Side-chain changes in a minibinder against a Pedobacter DNA-binding protein

The target was a DNA-binding protein from Pedobacter.

Target sequence: MTKLGEYLAKRSVSKATLAKKTGITKQRLNDLTLKDNARPMGFELYLIALAIEAEVVEMNKFLYGHLKLKEEMEG

Starting binder sequence: SSAEEAEKFIDEMDRFIDNNPAALNDPKEEEIEKLSKEEVEYLLNRAKQYRAMPVSAEDEFIARMLDEDIVTAQRFLRLIEAAQ

Every structure and binding outcome described here was predicted by computation, and none was measured.

The first step made two changes to the starting binder, the initial reference: Ile17Ala and Phe61Met. Ile17 had rested against target Asn30, and Phe61 against target Ala16 and Lys20. The pair was predicted to be strongly deleterious. No reliable binding arrangement emerged, perhaps because hydrophobic contact was lost, though neither change could be blamed individually.

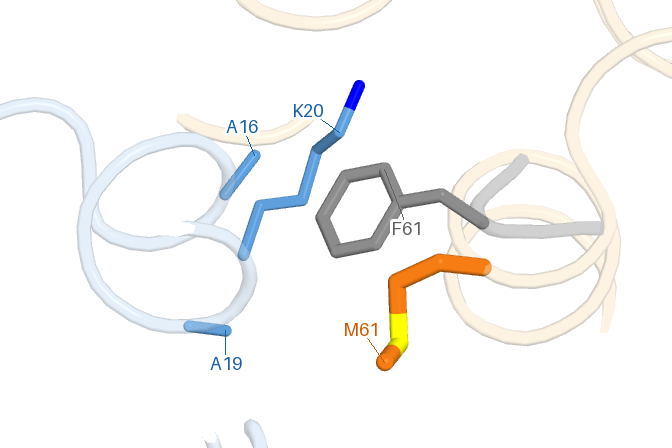
Phe61Met near target Ala16, Ala19 and Lys20, with the old side chain gray, the new one orange and target residues blue. The close-ups each come from a single predicted structure, whose polar contacts are dashed; the text counts only contacts that most of the models share.

The second step combined Glu31Ala with Met65Lys. Glu31 had no stable target contact, whereas Met65, in binder helix 5, lay against target Ala16, Ala19 and Lys26. The predicted effect was severely deleterious, and the binder's placement became uncertain. A positive charge beside the target's alanines and lysine was the likelier cause.

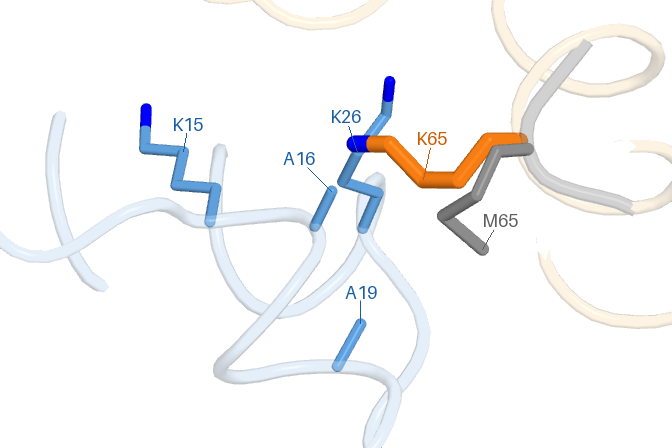
Met65Lys, overlaid on the reference pose, with target Lys15, Ala16, Ala19 and Lys26.

Leu24Glu next altered a binder loop residue that touched target Asn30 and Leu34. This single change was predicted to be highly deleterious. The complex could not be modelled with confidence, suggesting that a carboxylate was a poor substitute for leucine against the nonpolar target Leu34.

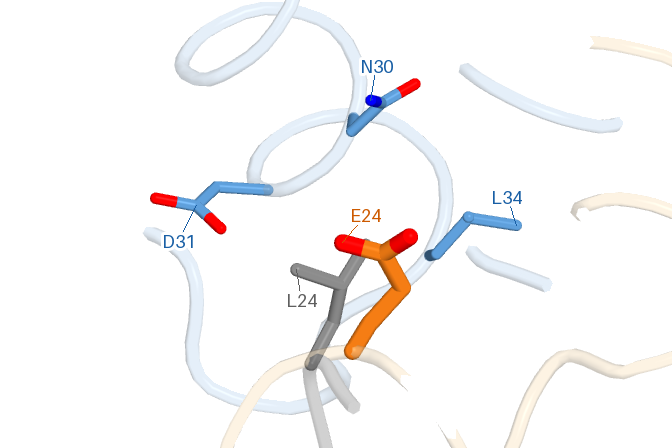
Leu24Glu, overlaid on the reference pose, with target Asn30, Asp31 and Leu34.

The fourth step paired Pro27Gly, in a binder loop, with Arg46Lys, in helix 3. Neither original residue made lasting contact with the target. Together the changes were predicted to be beneficial, and both were carried into the new reference. Their replacements also lacked stable contacts, so direct interactions did not explain the gain. Glycine may have relaxed the loop bearing binder Leu24 and Asn25, but it was not tested alone.

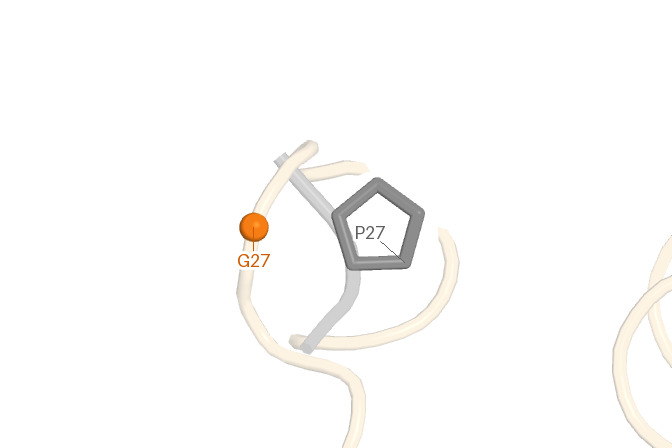
Pro27Gly, with the earlier binder overlaid on the new pose and no target residue near enough to draw.

Ile10His and Asp14Glu followed, both in binder helix 1. Ile10 had grazed target Ala16 and Lys26, while Asp14 lay against that lysine and formed a salt bridge with it. The combination was predicted to be strongly deleterious, leaving no dependable pose. Either the longer acid or the polar histidine could have disturbed the fit around target Lys26.

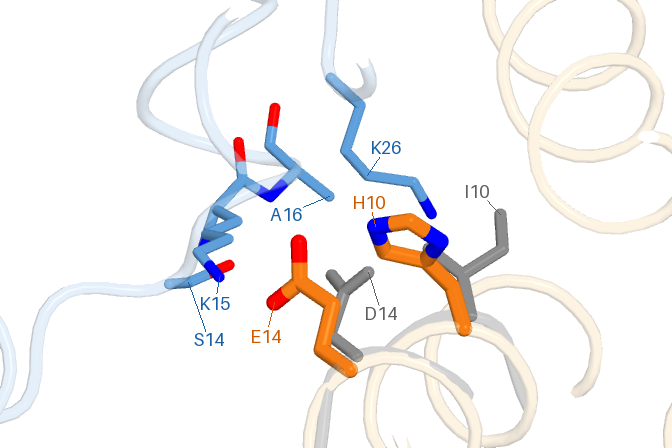
Asp14Glu and Ile10His, overlaid on the reference pose, with target Ser14, Lys15, Ala16 and Lys26.

In the same helix, Asp11Tyr replaced a residue in marginal contact with target Ser14 and Ala16. It was predicted to be deleterious. Tyrosine brushed those residues and target Thr17, while binder Phe61 lost a contact it made with target Ala19 in the reference. The ring apparently added bulk without finding a snug site.

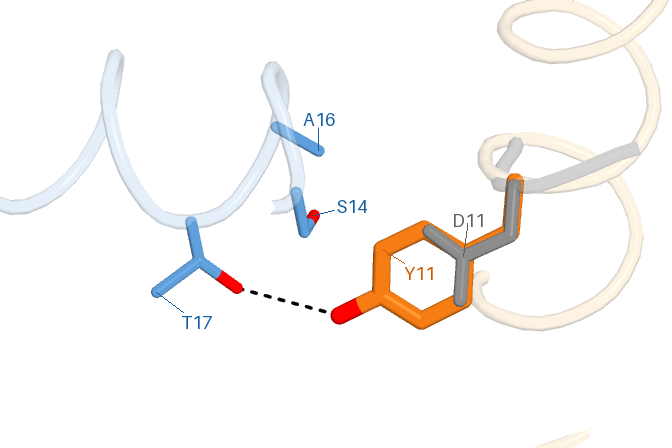
Asp11Tyr beside target Ser14, Ala16 and Thr17.

The seventh step was Glu68Asn, in binder helix 5. Glu68 had nestled against target Thr25, Lys26 and Gln27, hydrogen bonding to the backbone of the latter two. The prediction was severely deleterious, with no well-defined complex. Target Lys26 and Gln27 begin a helix, where exposed backbone NH groups typically welcome a negative charge. Asparagine probably lacked both the charge and the reach.

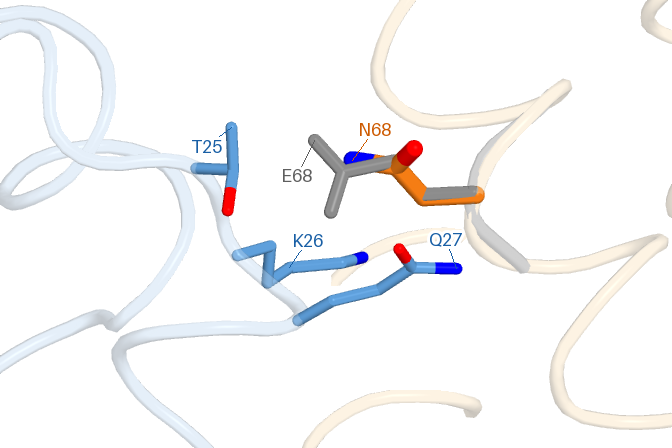
Glu68Asn, overlaid on the reference pose, with target Thr25, Lys26 and Gln27.

Asn25Arg and Glu68Ile were then tried together. Binder Asn25 had hydrogen bonded to the backbone of target Leu34 and Asp36, and Glu68 to that of target Lys26 and Gln27. This step was predicted to be highly deleterious. The binder could not be placed reliably. Isoleucine's side chain cannot form hydrogen bonds, although the arginine may also have contributed.

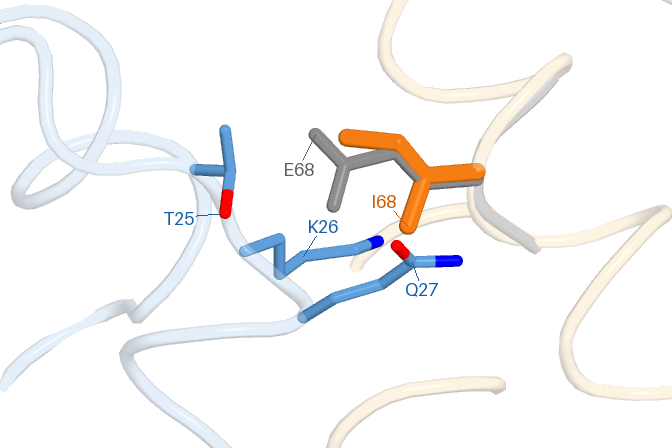
Glu68Ile, overlaid on the reference pose, with target Thr25, Lys26 and Gln27.

Glu68Met exchanged the same glutamate, beside target Thr25, Lys26 and Gln27, for a flexible nonpolar residue. A strongly deleterious effect was predicted, again without a trustworthy pose. Methionine has comparable reach, so length alone seemed insufficient at this site.

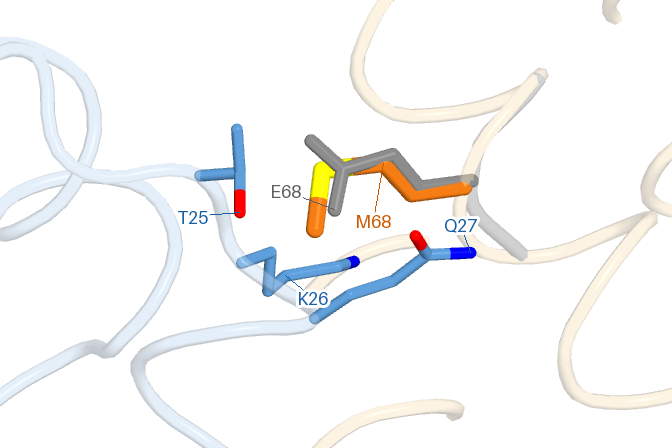
Glu68Met, overlaid on the reference pose, with target Thr25, Lys26 and Gln27.

The tenth step, Met65Tyr, put an aromatic ring where methionine had met target Ala16, Ala19 and Lys26. It was predicted to be severely deleterious. The binding mode became uncertain, possibly because the broad, rigid ring could not fit a space that suited a slender, flexible chain.

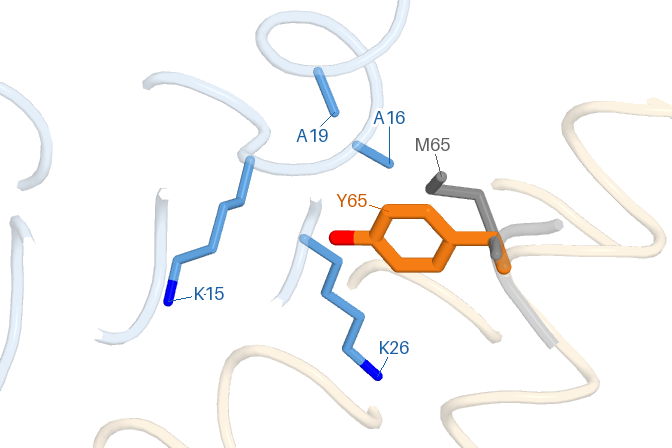
Met65Tyr beside target Lys15, Ala16, Ala19 and Lys26.

Gln74Glu and Arg75Lys changed residues farther along binder helix 5, neither in sustained contact with the target. The pair was predicted to be neutral and was not kept. The new side chains likewise found no stable partners, which probably explained the tolerance. Binder Ile17 gained contact with target Asn30 relative to the reference, without evident benefit.

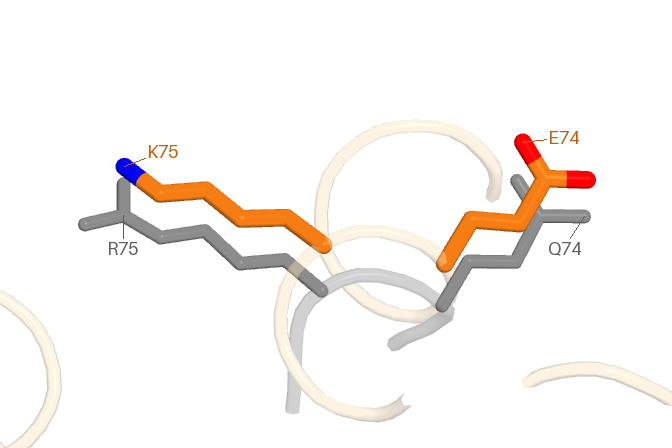
Arg75Lys and Gln74Glu, with no target residue near enough to draw.

Phe61Glu replaced the helix 5 ring that covered target Ala16, Ala19 and Lys20. The change was predicted to be highly deleterious. Glutamate kept only the Lys20 contact, and binder Met65 lost target Ala19. Elsewhere, binder Glu7 gained a salt bridge to target Lys20, binder Ile10 settled against target Lys26, and binder Asp11 hydrogen bonded to target Ser14. These additions apparently could not repay the loss of nonpolar cover over the alanines.

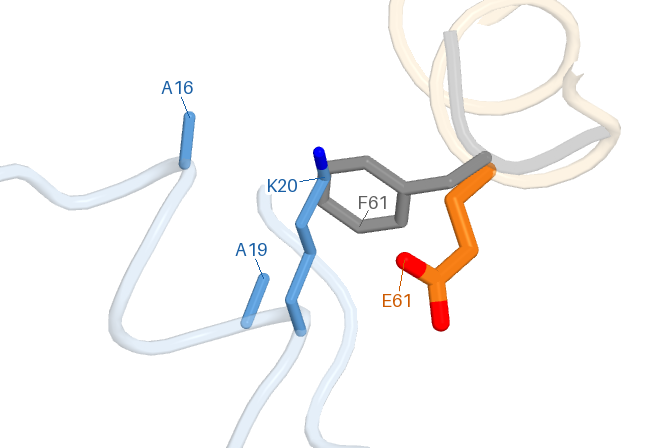
Phe61Glu beside target Ala16, Ala19 and Lys20.

The thirteenth step joined Leu24Phe to Met65Lys. Leu24 had leaned on target Asn30 and Leu34, and Met65 on target Ala16, Ala19 and Lys26. The predicted result was strongly deleterious, with no convincing bound arrangement. Both variants containing Met65Lys thus fared alike, casting suspicion on the lysine without isolating it and leaving the effect of Leu24Phe unknown.

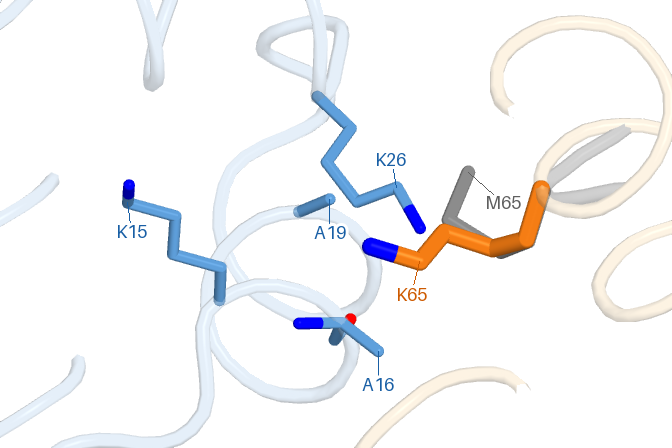
Met65Lys, overlaid on the reference pose, with target Lys15, Ala16, Ala19 and Lys26.

Thr72Ala shortened a residue in binder helix 5 that only skimmed target Gln27. It was predicted to be strongly beneficial, and the variant became the reference. Alanine made no stable target contact. Binder Phe61 lost contact with target Ala19, and binder Glu68 stopped packing against target Gln27 but kept its backbone hydrogen bonds. The contacts therefore did not explain the gain. Alanine favors helices more than threonine does, and may have steadied the turn next to binder Glu68.

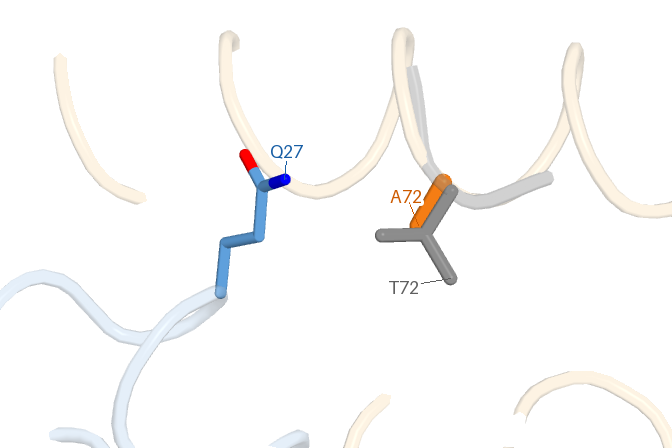
Thr72Ala near target Gln27.

Asn25Arg was next made alone. The loop asparagine had touched target Asp36 and hydrogen bonded to the backbone of target Leu34 and Asp36. Its replacement was predicted to be severely deleterious. Arginine formed a salt bridge with target Asp31 and lay against target Lys35, but the backbone bonds disappeared and binder Leu24 lost target Asn30. The compact amide seemed to secure this loop better than the new ion pair.

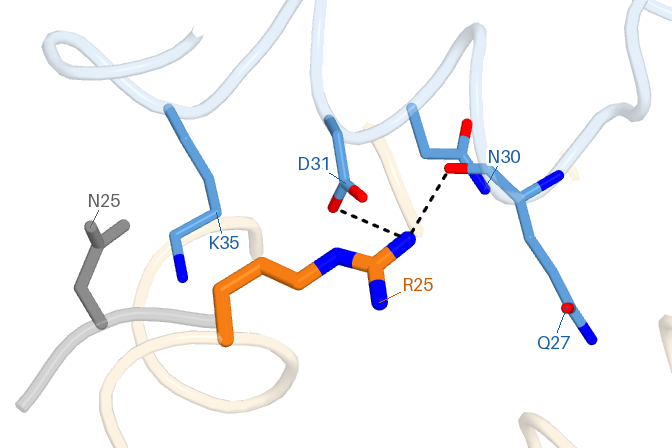
Asn25Arg, with the earlier binder overlaid on the new pose, near target Gln27, Asn30, Asp31 and Lys35.

The sixteenth step combined Ile10Ala and Glu68Asp. Ile10 had lightly touched target Ala16 and Lys26, while Glu68 lay against target Thr25 and Lys26 and bonded to the backbone of target Lys26 and Gln27. The pair was predicted to be highly deleterious, and no reliable complex resulted. Aspartate kept the charge but may have fallen short of the backbone, although trimming binder Ile10 could also have mattered.

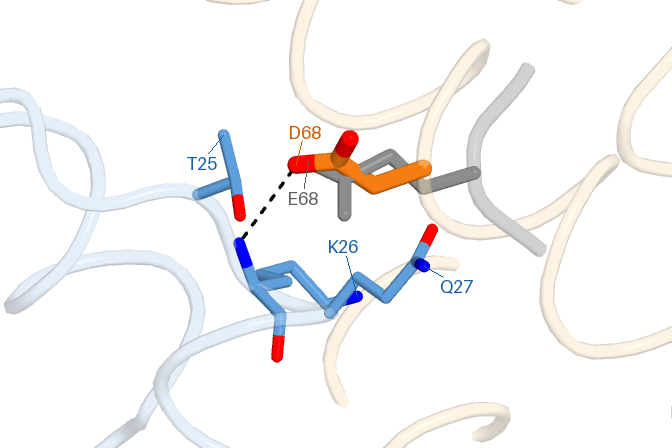
Glu68Asp beside target Thr25, Lys26 and Gln27.

Glu68Gln substituted an amide for the carboxylate that engaged the backbone of target Lys26 and Gln27. The prediction was strongly deleterious, and the binder's position was unresolved. Because glutamine nearly matches glutamate in size and shape, this pointed to a need for the charged carboxylate itself.

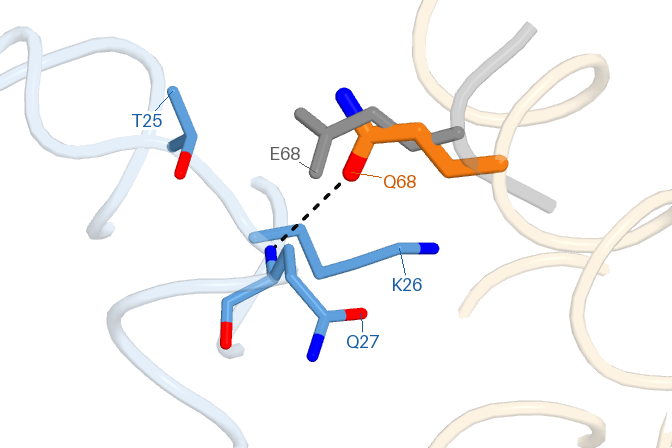
Glu68Gln beside target Thr25, Lys26 and Gln27.

Glu68Lys reversed the charge facing target Thr25, Lys26 and Gln27. It was predicted to be severely deleterious and yielded no credible pose. Lysine's ammonium group cannot accept hydrogen bonds from backbone NH groups, and target Lys26 probably repelled it.

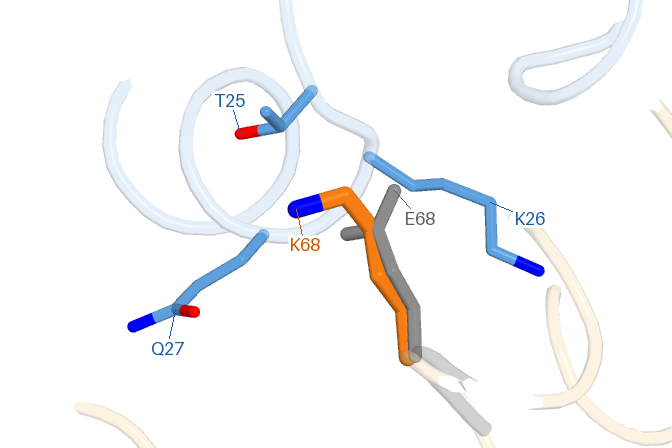
Glu68Lys, overlaid on the reference pose, with target Thr25, Lys26 and Gln27.

The best design overall came from the fourteenth step and carried Pro27Gly, Arg46Lys and Thr72Ala. It was predicted to be a large improvement on the start, with a confidently modelled interface.

Final binder sequence: SSAEEAEKFIDEMDRFIDNNPAALNDGKEEEIEKLSKEEVEYLLNKAKQYRAMPVSAEDEFIARMLDEDIVAAQRFLRLIEAAQ

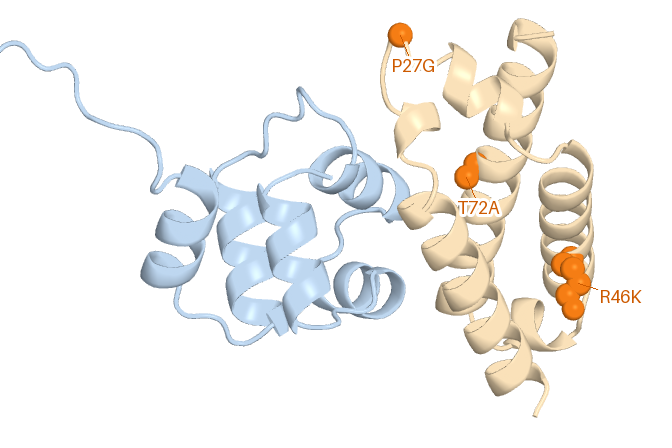
The final complex, with the target pale blue, the binder pale orange and side chains that differ from the start as orange spheres.

Against this target, the predictions favored glutamate at binder position 68, hydrogen bonded to the backbone of target Lys26 and Gln27. They favored nonpolar Phe61 and Met65 over the target's Ala16 to Lys20 stretch, and a binder loop offering hydrophobic Leu24 to target Asn30 and Leu34 and the small amide of Asn25 to the nearby target backbone. The modelled interface also included salt bridges from binder Asp14 and Asp69 to target Lys26 and from binder Asp18 to target Lys15, with binder Ile17 and Pro21 against target Asn30 and Leu34, respectively. None of these latter binder positions was tested alone.

The predictions disfavored every replacement tried for binder Glu68, as well as acids at positions 24 and 61, arginine at 25, tyrosine at 11 or 65, and probably lysine at 65. New salt bridges did not compensate for lost packing or backbone hydrogen bonds. What they favored was keeping the central contact residues and adjusting positions outside them, with a small alanine at 72 and with Gly27 and Lys46 taken together.